A binder for this site on YabP, a sporulation protein from Clostridia, faced a mixed chemical problem. The strands there offered backbone groups in need of hydrogen-bond partners, greasy side chains that could be covered, and carboxylates that would be costly to bury unpaired, all close together and bordered by loops.

The target sequence was: MPAKEPEPKKIVKDVPHTVVMQNRERMTITGVNDVESFNEEIISVSTSVGYVIVKGTGLHINKLSLDDGELMVEGYIDGLNYTDKIDSHGKTSGFLGKMFK

The starting binder, a nanobody, was: QVQLVESGGGLVQAGGSLRLSCAASGFTSSDLWVYWYRQAPGKEREWVAAINTGDGSTRYADSVKGRFTISRDNAKNTVYLQMNSLKPEDTAVYYCNVLSRTSSGRLRQYWGQGTQVTVSA

Backbone model:
Amino acid sequence: MPAKEPEPKKIVKDVPHTVVMQNRERMTITGVNDVESFNEEIISVSTSVGYVIVKGTGLHINKLSLDDGELMVEGYIDGLNYTDKIDSHGKTSGFLGKMFK
Amino acid sequence: QVQLVESGGGLVQAGGSLRLSCAASGFTSSDLWVYWYRQAPGKEREWVAAINTGDGSTRYADSVKGRFTISRDNAKNTVYLQMNSLKPEDTAVYYCNVLSRTSSGRLRQYWGQGTQVTVSA
Repeated sequence: MPAKEPEPKKIVKDVPHTVVMQNRERMTITGVNDVESFNEEIISVSTSVGYVIVKGTGLHINKLSLDDGELMVEGYIDGLNYTDKIDSHGKTSGFLGKMFK
Repeated sequence: QVQLVESGGGLVQAGGSLRLSCAASGFTSSDLWVYWYRQAPGKEREWVAAINTGDGSTRYADSVKGRFTISRDNAKNTVYLQMNSLKPEDTAVYYCNVLSRTSSGRLRQYWGQGTQVTVSA
């Protein structure tokens, strides 16, 4: 079958945003619109309430269901930050990230 | 169309070895994270190993470190899982998994059908 794109950009079902952390090894995030970028150290997630930046070591995506708005990340999790802006590399913009000292 | 096909599973005695293959097609990116997972009867799916096809970075679950080696052959679009010193607790259906973007730009997780590995005592 040919690949068919159902929509230009999927809209998350009306699912509340939650984050559940287990042992700093597993994080389940709901209200997910898309994963903007990821590697083993940083995962950048678009959610219904803004961008979420997950930082850690050995990160991998165990489960991703954008139809359900769910993402499960495993690895060793250092932290999670919210931001309203994100660049193409999944990092906060220089304006917001560098305004303070 | 994106497809993942696992092969190489089978029956082996404890202490033996198997090499699993994950042939990927329909992907245009050379920078993919490819994962191996396994699921034993009555248990949750468990992550086993991962490799980035772009830079060759590898990661392993603690339960398989030193026994399993993940590798790649980018010319064949194939990822391998070499499993040595197999134990009965390694018995499971093994799945490969890729995360890749659709034409709309949304990230999607793709799974193969799985290959059975059975390790007898």

Residues were numbered sequentially along each chain, without an antibody numbering scheme. All structures and effects described here were computed from models of the interface, and none was measured.

At the outset, the nanobody's CDR3 lay against the target's strands around Val35 and Leu64, while its framework residues Tyr37 and Trp47 met the target's Ile61 and His60. Each mutant was made from the best design so far, called the reference, and compared with it.

R101G+G105E altered two CDR3 residues. Arg101 had formed a salt bridge with the target's Asp34 and hydrogen bonds to the backbone of Val35 and Glu36, whereas Gly105 had only grazed Asp34. The pair was computed to be strongly unfavorable, and no reliable pose emerged. Losing the guanidinium group and placing an acid near the target's aspartate could each have been responsible.

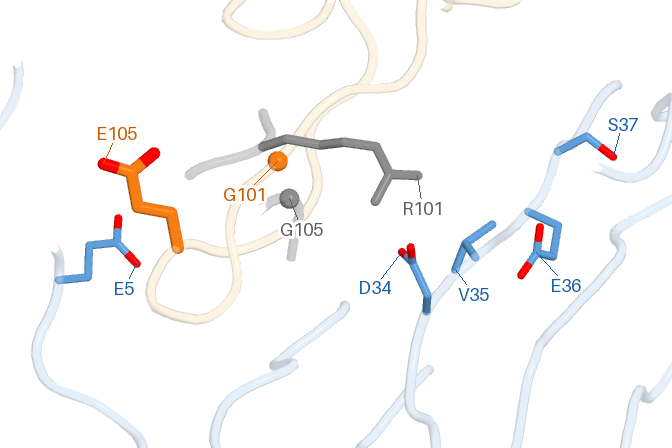
R101G+G105E is shown near the target's Asp34, Val35 and Glu36, with old side chains gray, new ones orange and target residues blue. In every panel, a dashed line is a polar contact in that particular model; the discussion ignores those that don't recur across predictions.

L99I+L107I moved the branch point of two CDR3 side chains. Leu99 had packed against the target's Phe38 and Ile61, and Leu107 against Val35, Phe38 and Leu64, with a backbone hydrogen bond to Asp34. This mutant was predicted to bind better and became the reference. In a shifted pose, Ile99 kept the same partners, while Ile107 touched the target's Val35, Leu64, Leu66 and Phe100, and the binder's Arg106 left Asp34. The branched shapes may have suited the hydrophobic patch, although neither mutation could be credited alone.

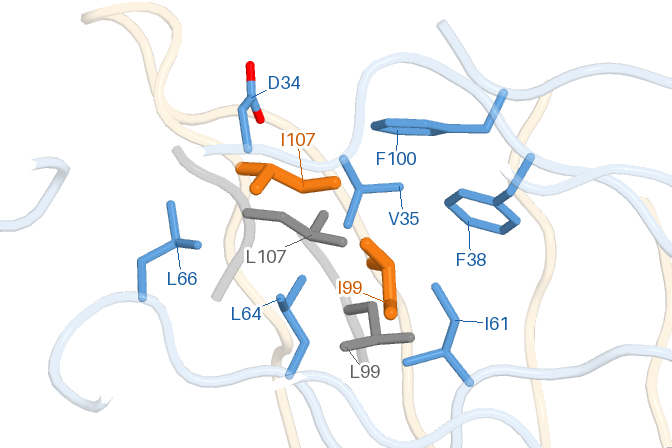
L99I+L107I is shown among the target's Val35, Phe38, Ile61, Leu64, Leu66 and Phe100.

R106F replaced a CDR3 arginine that had rested against the target's Lys9. The mutant was predicted to bind far worse and could not be placed with confidence. That modest contact did not explain so large a loss, though a rigid, nonpolar ring may have been ill suited to such charged surroundings.

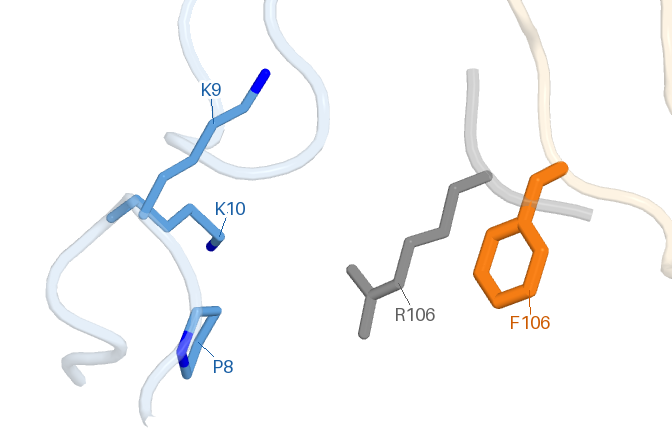
R106F is shown beside the target's Pro8, Lys9 and Lys10.

In R59M+I107T, the CDR2 residue Arg59 had scarcely reached the target's Glu40, while Ile107 had sat on the patch around Val35 and Leu64. The combination was computed to be unfavorable. The pose moved, with Met59 lying against the target's Glu40 and Gly58. Thr107 hydrogen-bonded to Asp34 and the Val35 backbone and kept Leu64, but lost Leu66 and Phe100. The new polar bonds may have been poor compensation for hydrophobic cover, though the methionine could also have contributed.

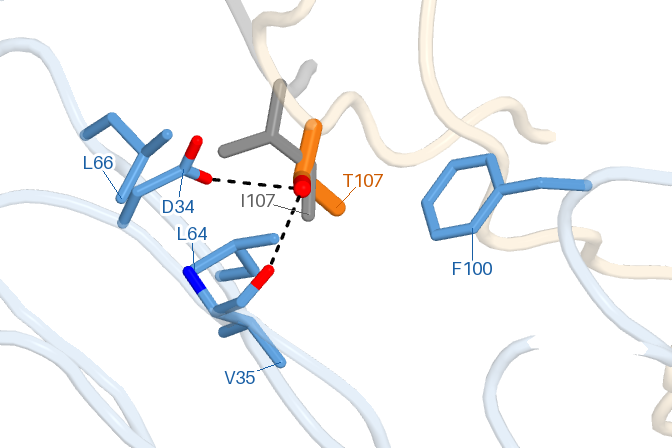
I107T is shown with the target's Asp34, Val35, Leu64, Leu66 and Phe100.

R106K+I107V made two conservative substitutions in CDR3, where Arg106 had touched the target's Lys9 and Ile107 the hydrophobic patch. Binding was predicted to be much worse, with no dependable arrangement of the complex. Lysine kept the charge but offered fewer hydrogen-bond donors, and valine was one carbon shorter, so either might have weakened the fit.

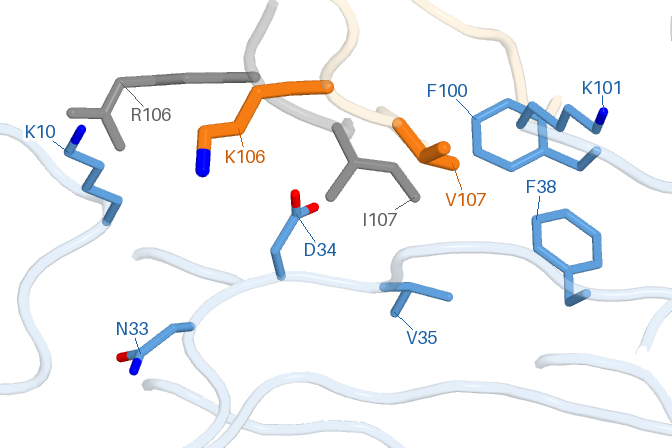
R106K+I107V, laid onto the reference pose, is shown near the target's Lys10, Asp34, Val35 and Phe38.

Y35M+I99N changed Tyr35 of CDR1, which had leaned on the target's His60, and Ile99, which had covered Phe38 and Ile61. These mutations were computed to be highly unfavorable, and the model did not settle on a trustworthy pose. Plausibly, an amide was a poor match for two nonpolar partners, or methionine could not replace the flat ring.

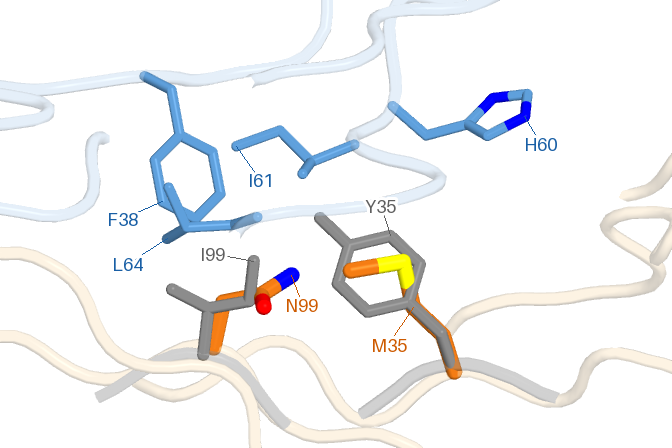
Y35M+I99N, superimposed on the reference pose, is shown with the target's Phe38, His60, Ile61 and Leu64.

Y35F+S100Q removed the hydroxyl from the tyrosine beside the target's His60 and enlarged Ser100 of CDR3, which had brushed the target's Phe100. The mutant was predicted to bind far worse, and its placement was uncertain. The hydroxyl may have mattered, or glutamine may have crowded the loop, but the earlier contacts did not distinguish these possibilities.

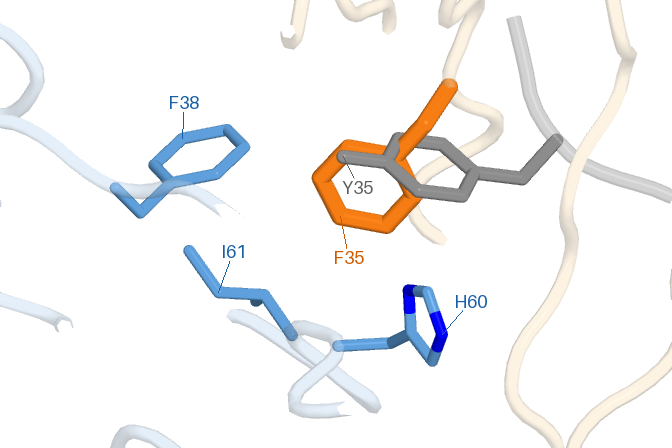
Y35F is shown next to the target's Phe38, His60 and Ile61.

W33Y exchanged one aromatic residue for another in CDR1, where Trp33 had made only glancing contact with the target's Glu40 and Lys98. The mutation was computed to be favorable and was carried forward. Tyr33 packed against the target's Phe38 and Phe100. The binder's Tyr35 also gained packing and a hydrogen bond to the backbone at the target's Ile61, and its Arg59 closed on Glu40. The smaller ring probably fitted the two phenylalanines better and let its neighbors approach.

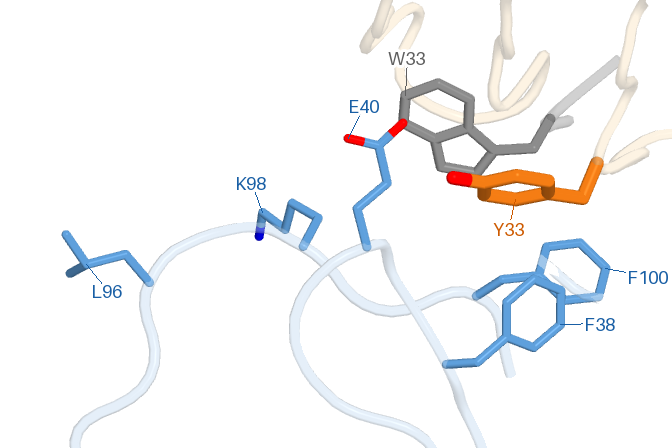
W33Y is shown with the target's Phe38, Glu40, Lys98 and Phe100.

Y33G+R59N removed that ring from the target's Phe38 and Phe100 and shortened Arg59, which by then formed a salt bridge with Glu40. Much worse binding was predicted, and no convincing pose was found. The missing aromatic packing was a likely cause, although its effect was not separated from that of the asparagine.

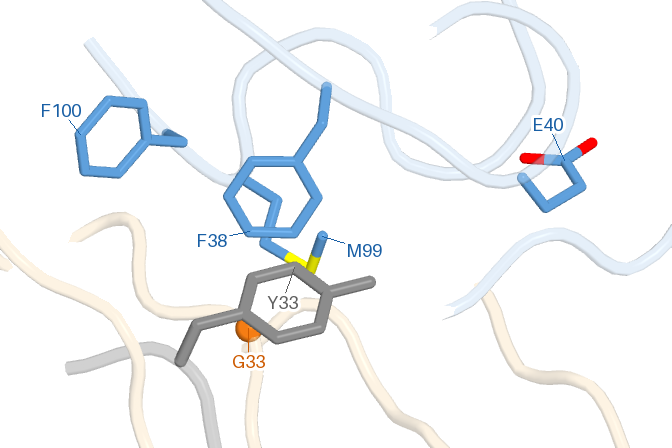
Y33G is shown with the target's Phe38, Glu40, Met99 and Phe100.

I99F enlarged a CDR3 residue that, in this reference, packed against the target's Phe38. The change was computed to be unfavorable. Phe99 reached the target's Ile61 and Leu64 as well as Phe38, while the binder's Ile107 traded Leu66 for Phe38. The ring apparently rearranged the packing around it, so touching more of the target did not amount to a better fit.

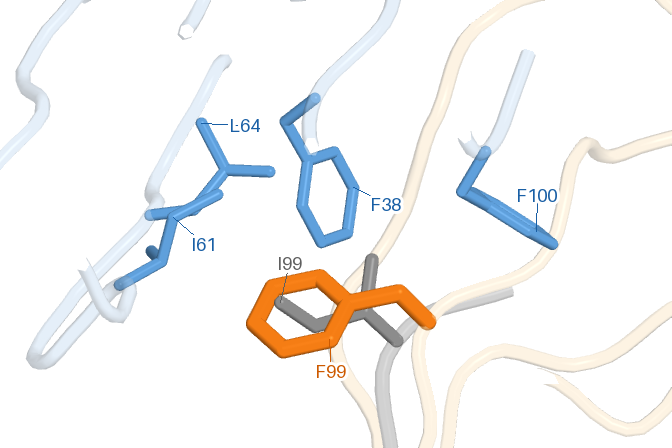
I99F is shown among the target's Phe38, Ile61, Leu64 and Phe100.

L32T+R101V changed Leu32 of CDR1, at the fringe of the target's Phe100, together with Arg101, which had engaged the target's Asp34, the Val35 and Glu36 backbone, and Lys101. The mutant was predicted to bind far worse and lacked a credible pose. Valine could supply none of the arginine's side-chain bonds, which made it the likelier culprit, though not a proven one.

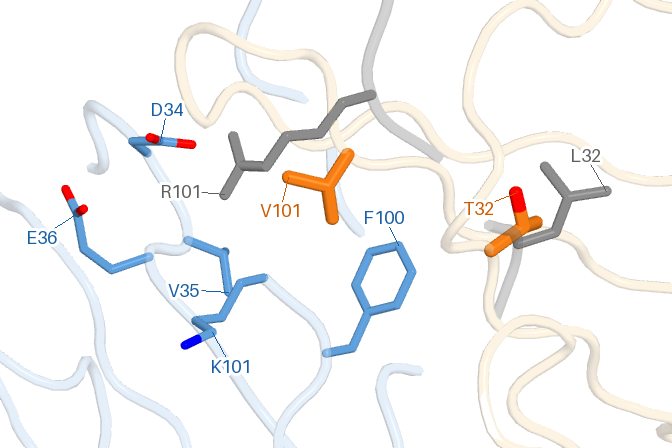
L32T+R101V, overlaid on the reference pose, is shown near the target's Asp34, Val35, Glu36, Phe100 and Lys101.

R101Y changed only the arginine that bridged the target's Asp34 and the adjoining backbone. This mutant was predicted to bind worse. Tyr101 merely skimmed the target's Ser37 and Phe38, and the nanobody shifted, so that its Tyr33 left Phe100 and its Tyr35 left Ile61, both turning to Glu40. The arginine thus seemed to hold the wider interface in register, through a charge and several donors that a phenol could not reproduce.

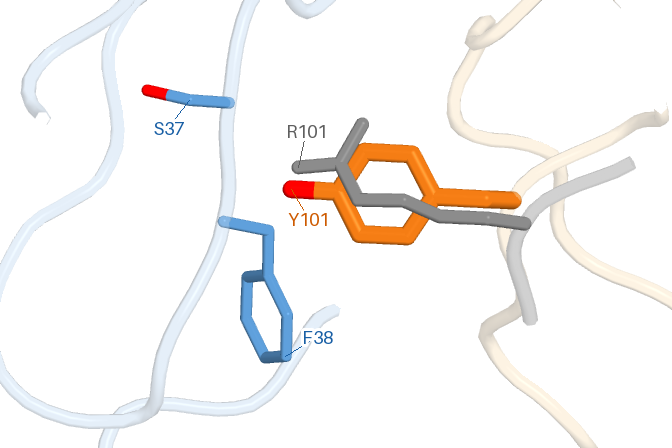
R101Y is shown near the target's Ser37 and Phe38, with the old binder laid onto the new pose.

L32F+R59I replaced the leucine at the edge of the target's Phe100 and the arginine paired with Glu40. The result was computed to be strongly unfavorable. In an altered pose, Phe32 found no steady partner, and Ile59 touched Glu40 without a salt bridge. A bulkier residue may have disturbed CDR1, or a branched hydrocarbon may have been a poor neighbor for the carboxylate.

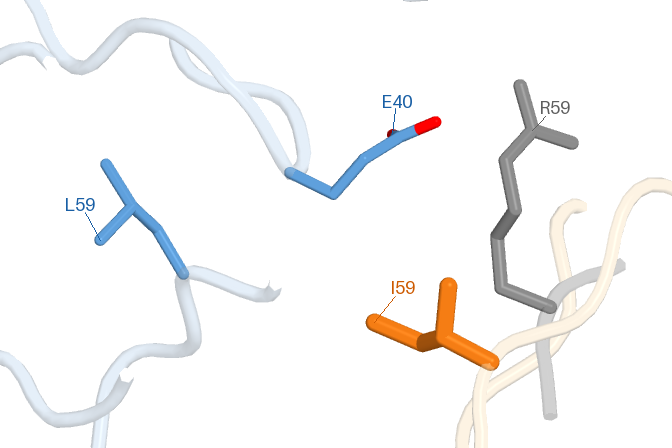
R59I is shown beside the target's Glu40 and Leu59.

I107L restored the original CDR3 leucine where isoleucine had covered the target's Val35, Leu64 and Leu66. The mutation was computed to be about neutral, and the reference was unchanged. Leu107 kept Val35 and Leu64 and exchanged Leu66 for Phe38, suggesting that the patch accepted either isomer.

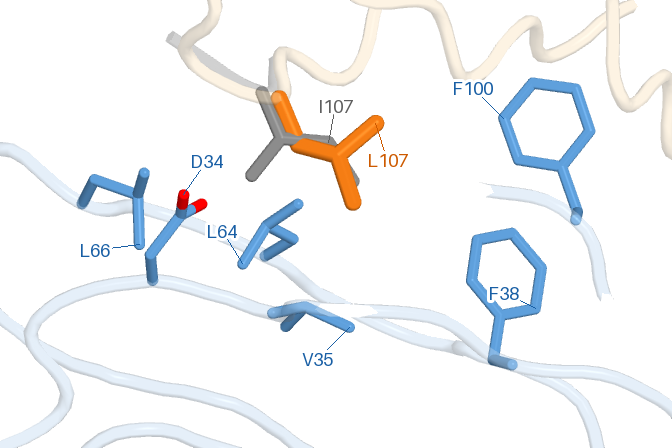
I107L is shown with the target's Val35, Phe38, Leu64 and Leu66.

Y33W+R106V altered the tyrosine on the target's Phe38 and Phe100, along with Arg106, which now lay on Leu66 and formed a salt bridge with Asp67. The mutant was predicted to bind much worse, and its orientation remained undetermined. Tryptophan had already proved the less favorable ring, and valine could not pair with an aspartate, so both probably contributed.

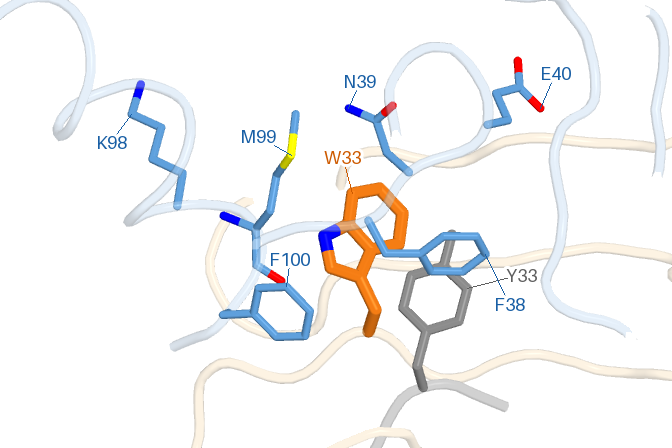
Y33W is shown with the target's Phe38, Glu40, Lys98 and Phe100.

R59S+I107L shortened the arginine that paired with the target's Glu40 and changed the isoleucine on Val35, Leu64 and Leu66. This combination was predicted to bind better and became the reference. Ser59 still touched Glu40, Leu107 packed against Val35 and Leu64, and the binder's Arg106 gained a hydrogen bond to the target's Leu66 backbone. Because I107L alone had been neutral, the serine appeared to matter, by itself or with the leucine. The contacts did not show why giving up a salt bridge should help.

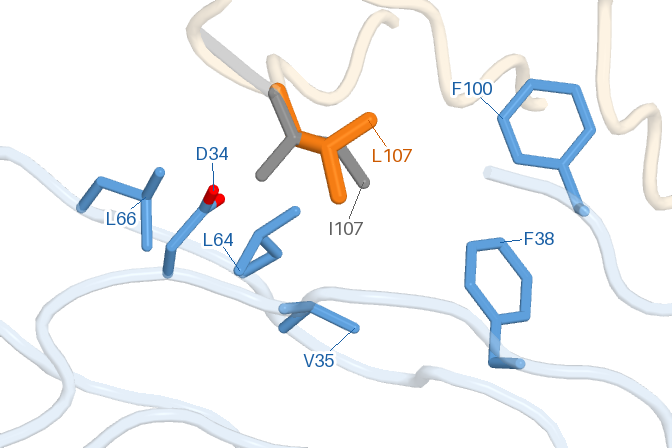
I107L is shown against the target's Asp34, Val35, Phe38, Leu64 and Leu66.

R106H+L107Y put rings at two adjacent CDR3 positions, where Arg106 had held the target's Leu66 and Asp67, and Leu107 had covered Val35 and Leu64. The pair was computed to be highly unfavorable. His106 hydrogen-bonded to the target's Asp34 instead, and Tyr107 packed against Val35 and Phe38. As the pose shifted, the binder lost contacts with the target's Phe100, His60 and Glu40. Histidine's shorter reach and tyrosine's bulk may together have pulled the loop out of place.

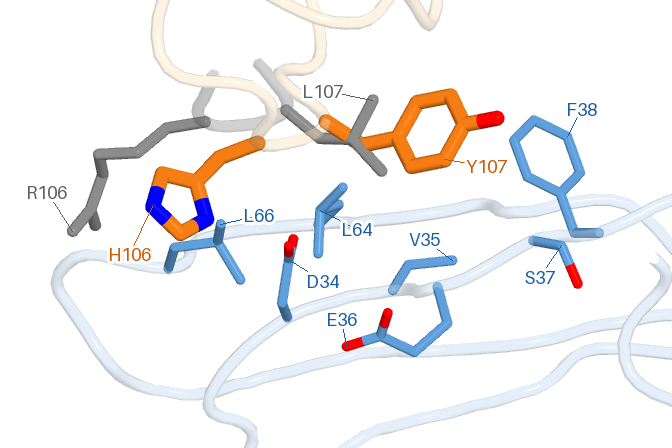
R106H+L107Y is shown with the target's Asp34, Val35, Phe38, Leu64 and Leu66.

The best design overall carried W33Y+R59S+L99I, with position 107 back at leucine. It had a confidently modeled interface and was predicted to bind far better than the starting nanobody.

Its sequence was: QVQLVESGGGLVQAGGSLRLSCAASGFTSSDLYVYWYRQAPGKEREWVAAINTGDGSTSYADSVKGRFTISRDNAKNTVYLQMNSLKPEDTAVYYCNVISRTSSGRLRQYWGQGTQVTVSA

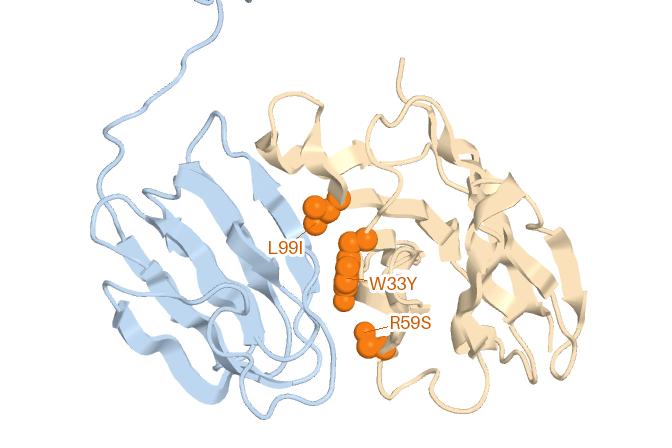
The final complex is shown with the target pale blue, the binder pale orange and the side chains that differ from the start as orange spheres.

The predictions favored a binder that covered the target's hydrophobic patch with moderately sized side chains: tyrosine at 33 against Phe38 and Phe100, isoleucine at 99 against Phe38 and Ile61, and leucine or isoleucine at 107 against Val35 and Leu64. They also favored two CDR3 arginines, Arg101 for the target's Asp34 and nearby backbone, and Arg106 for Leu66 and Asp67. The binder's Tyr35, Tyr37 and Gln109 supplied hydrogen bonds to the target's backbone between Ile61 and Leu64, while its Trp47 met His60 and its Glu44 paired with Arg26, although of these only Tyr35 was varied. At 59, a small serine sufficed beside the target's Glu40.

The models argued against replacing Arg101 or Arg106 and against larger rings at 33 or 99. On the weaker evidence of paired mutations, they also disfavored polar residues at 99 or 107 and changes to Leu32 or Tyr35.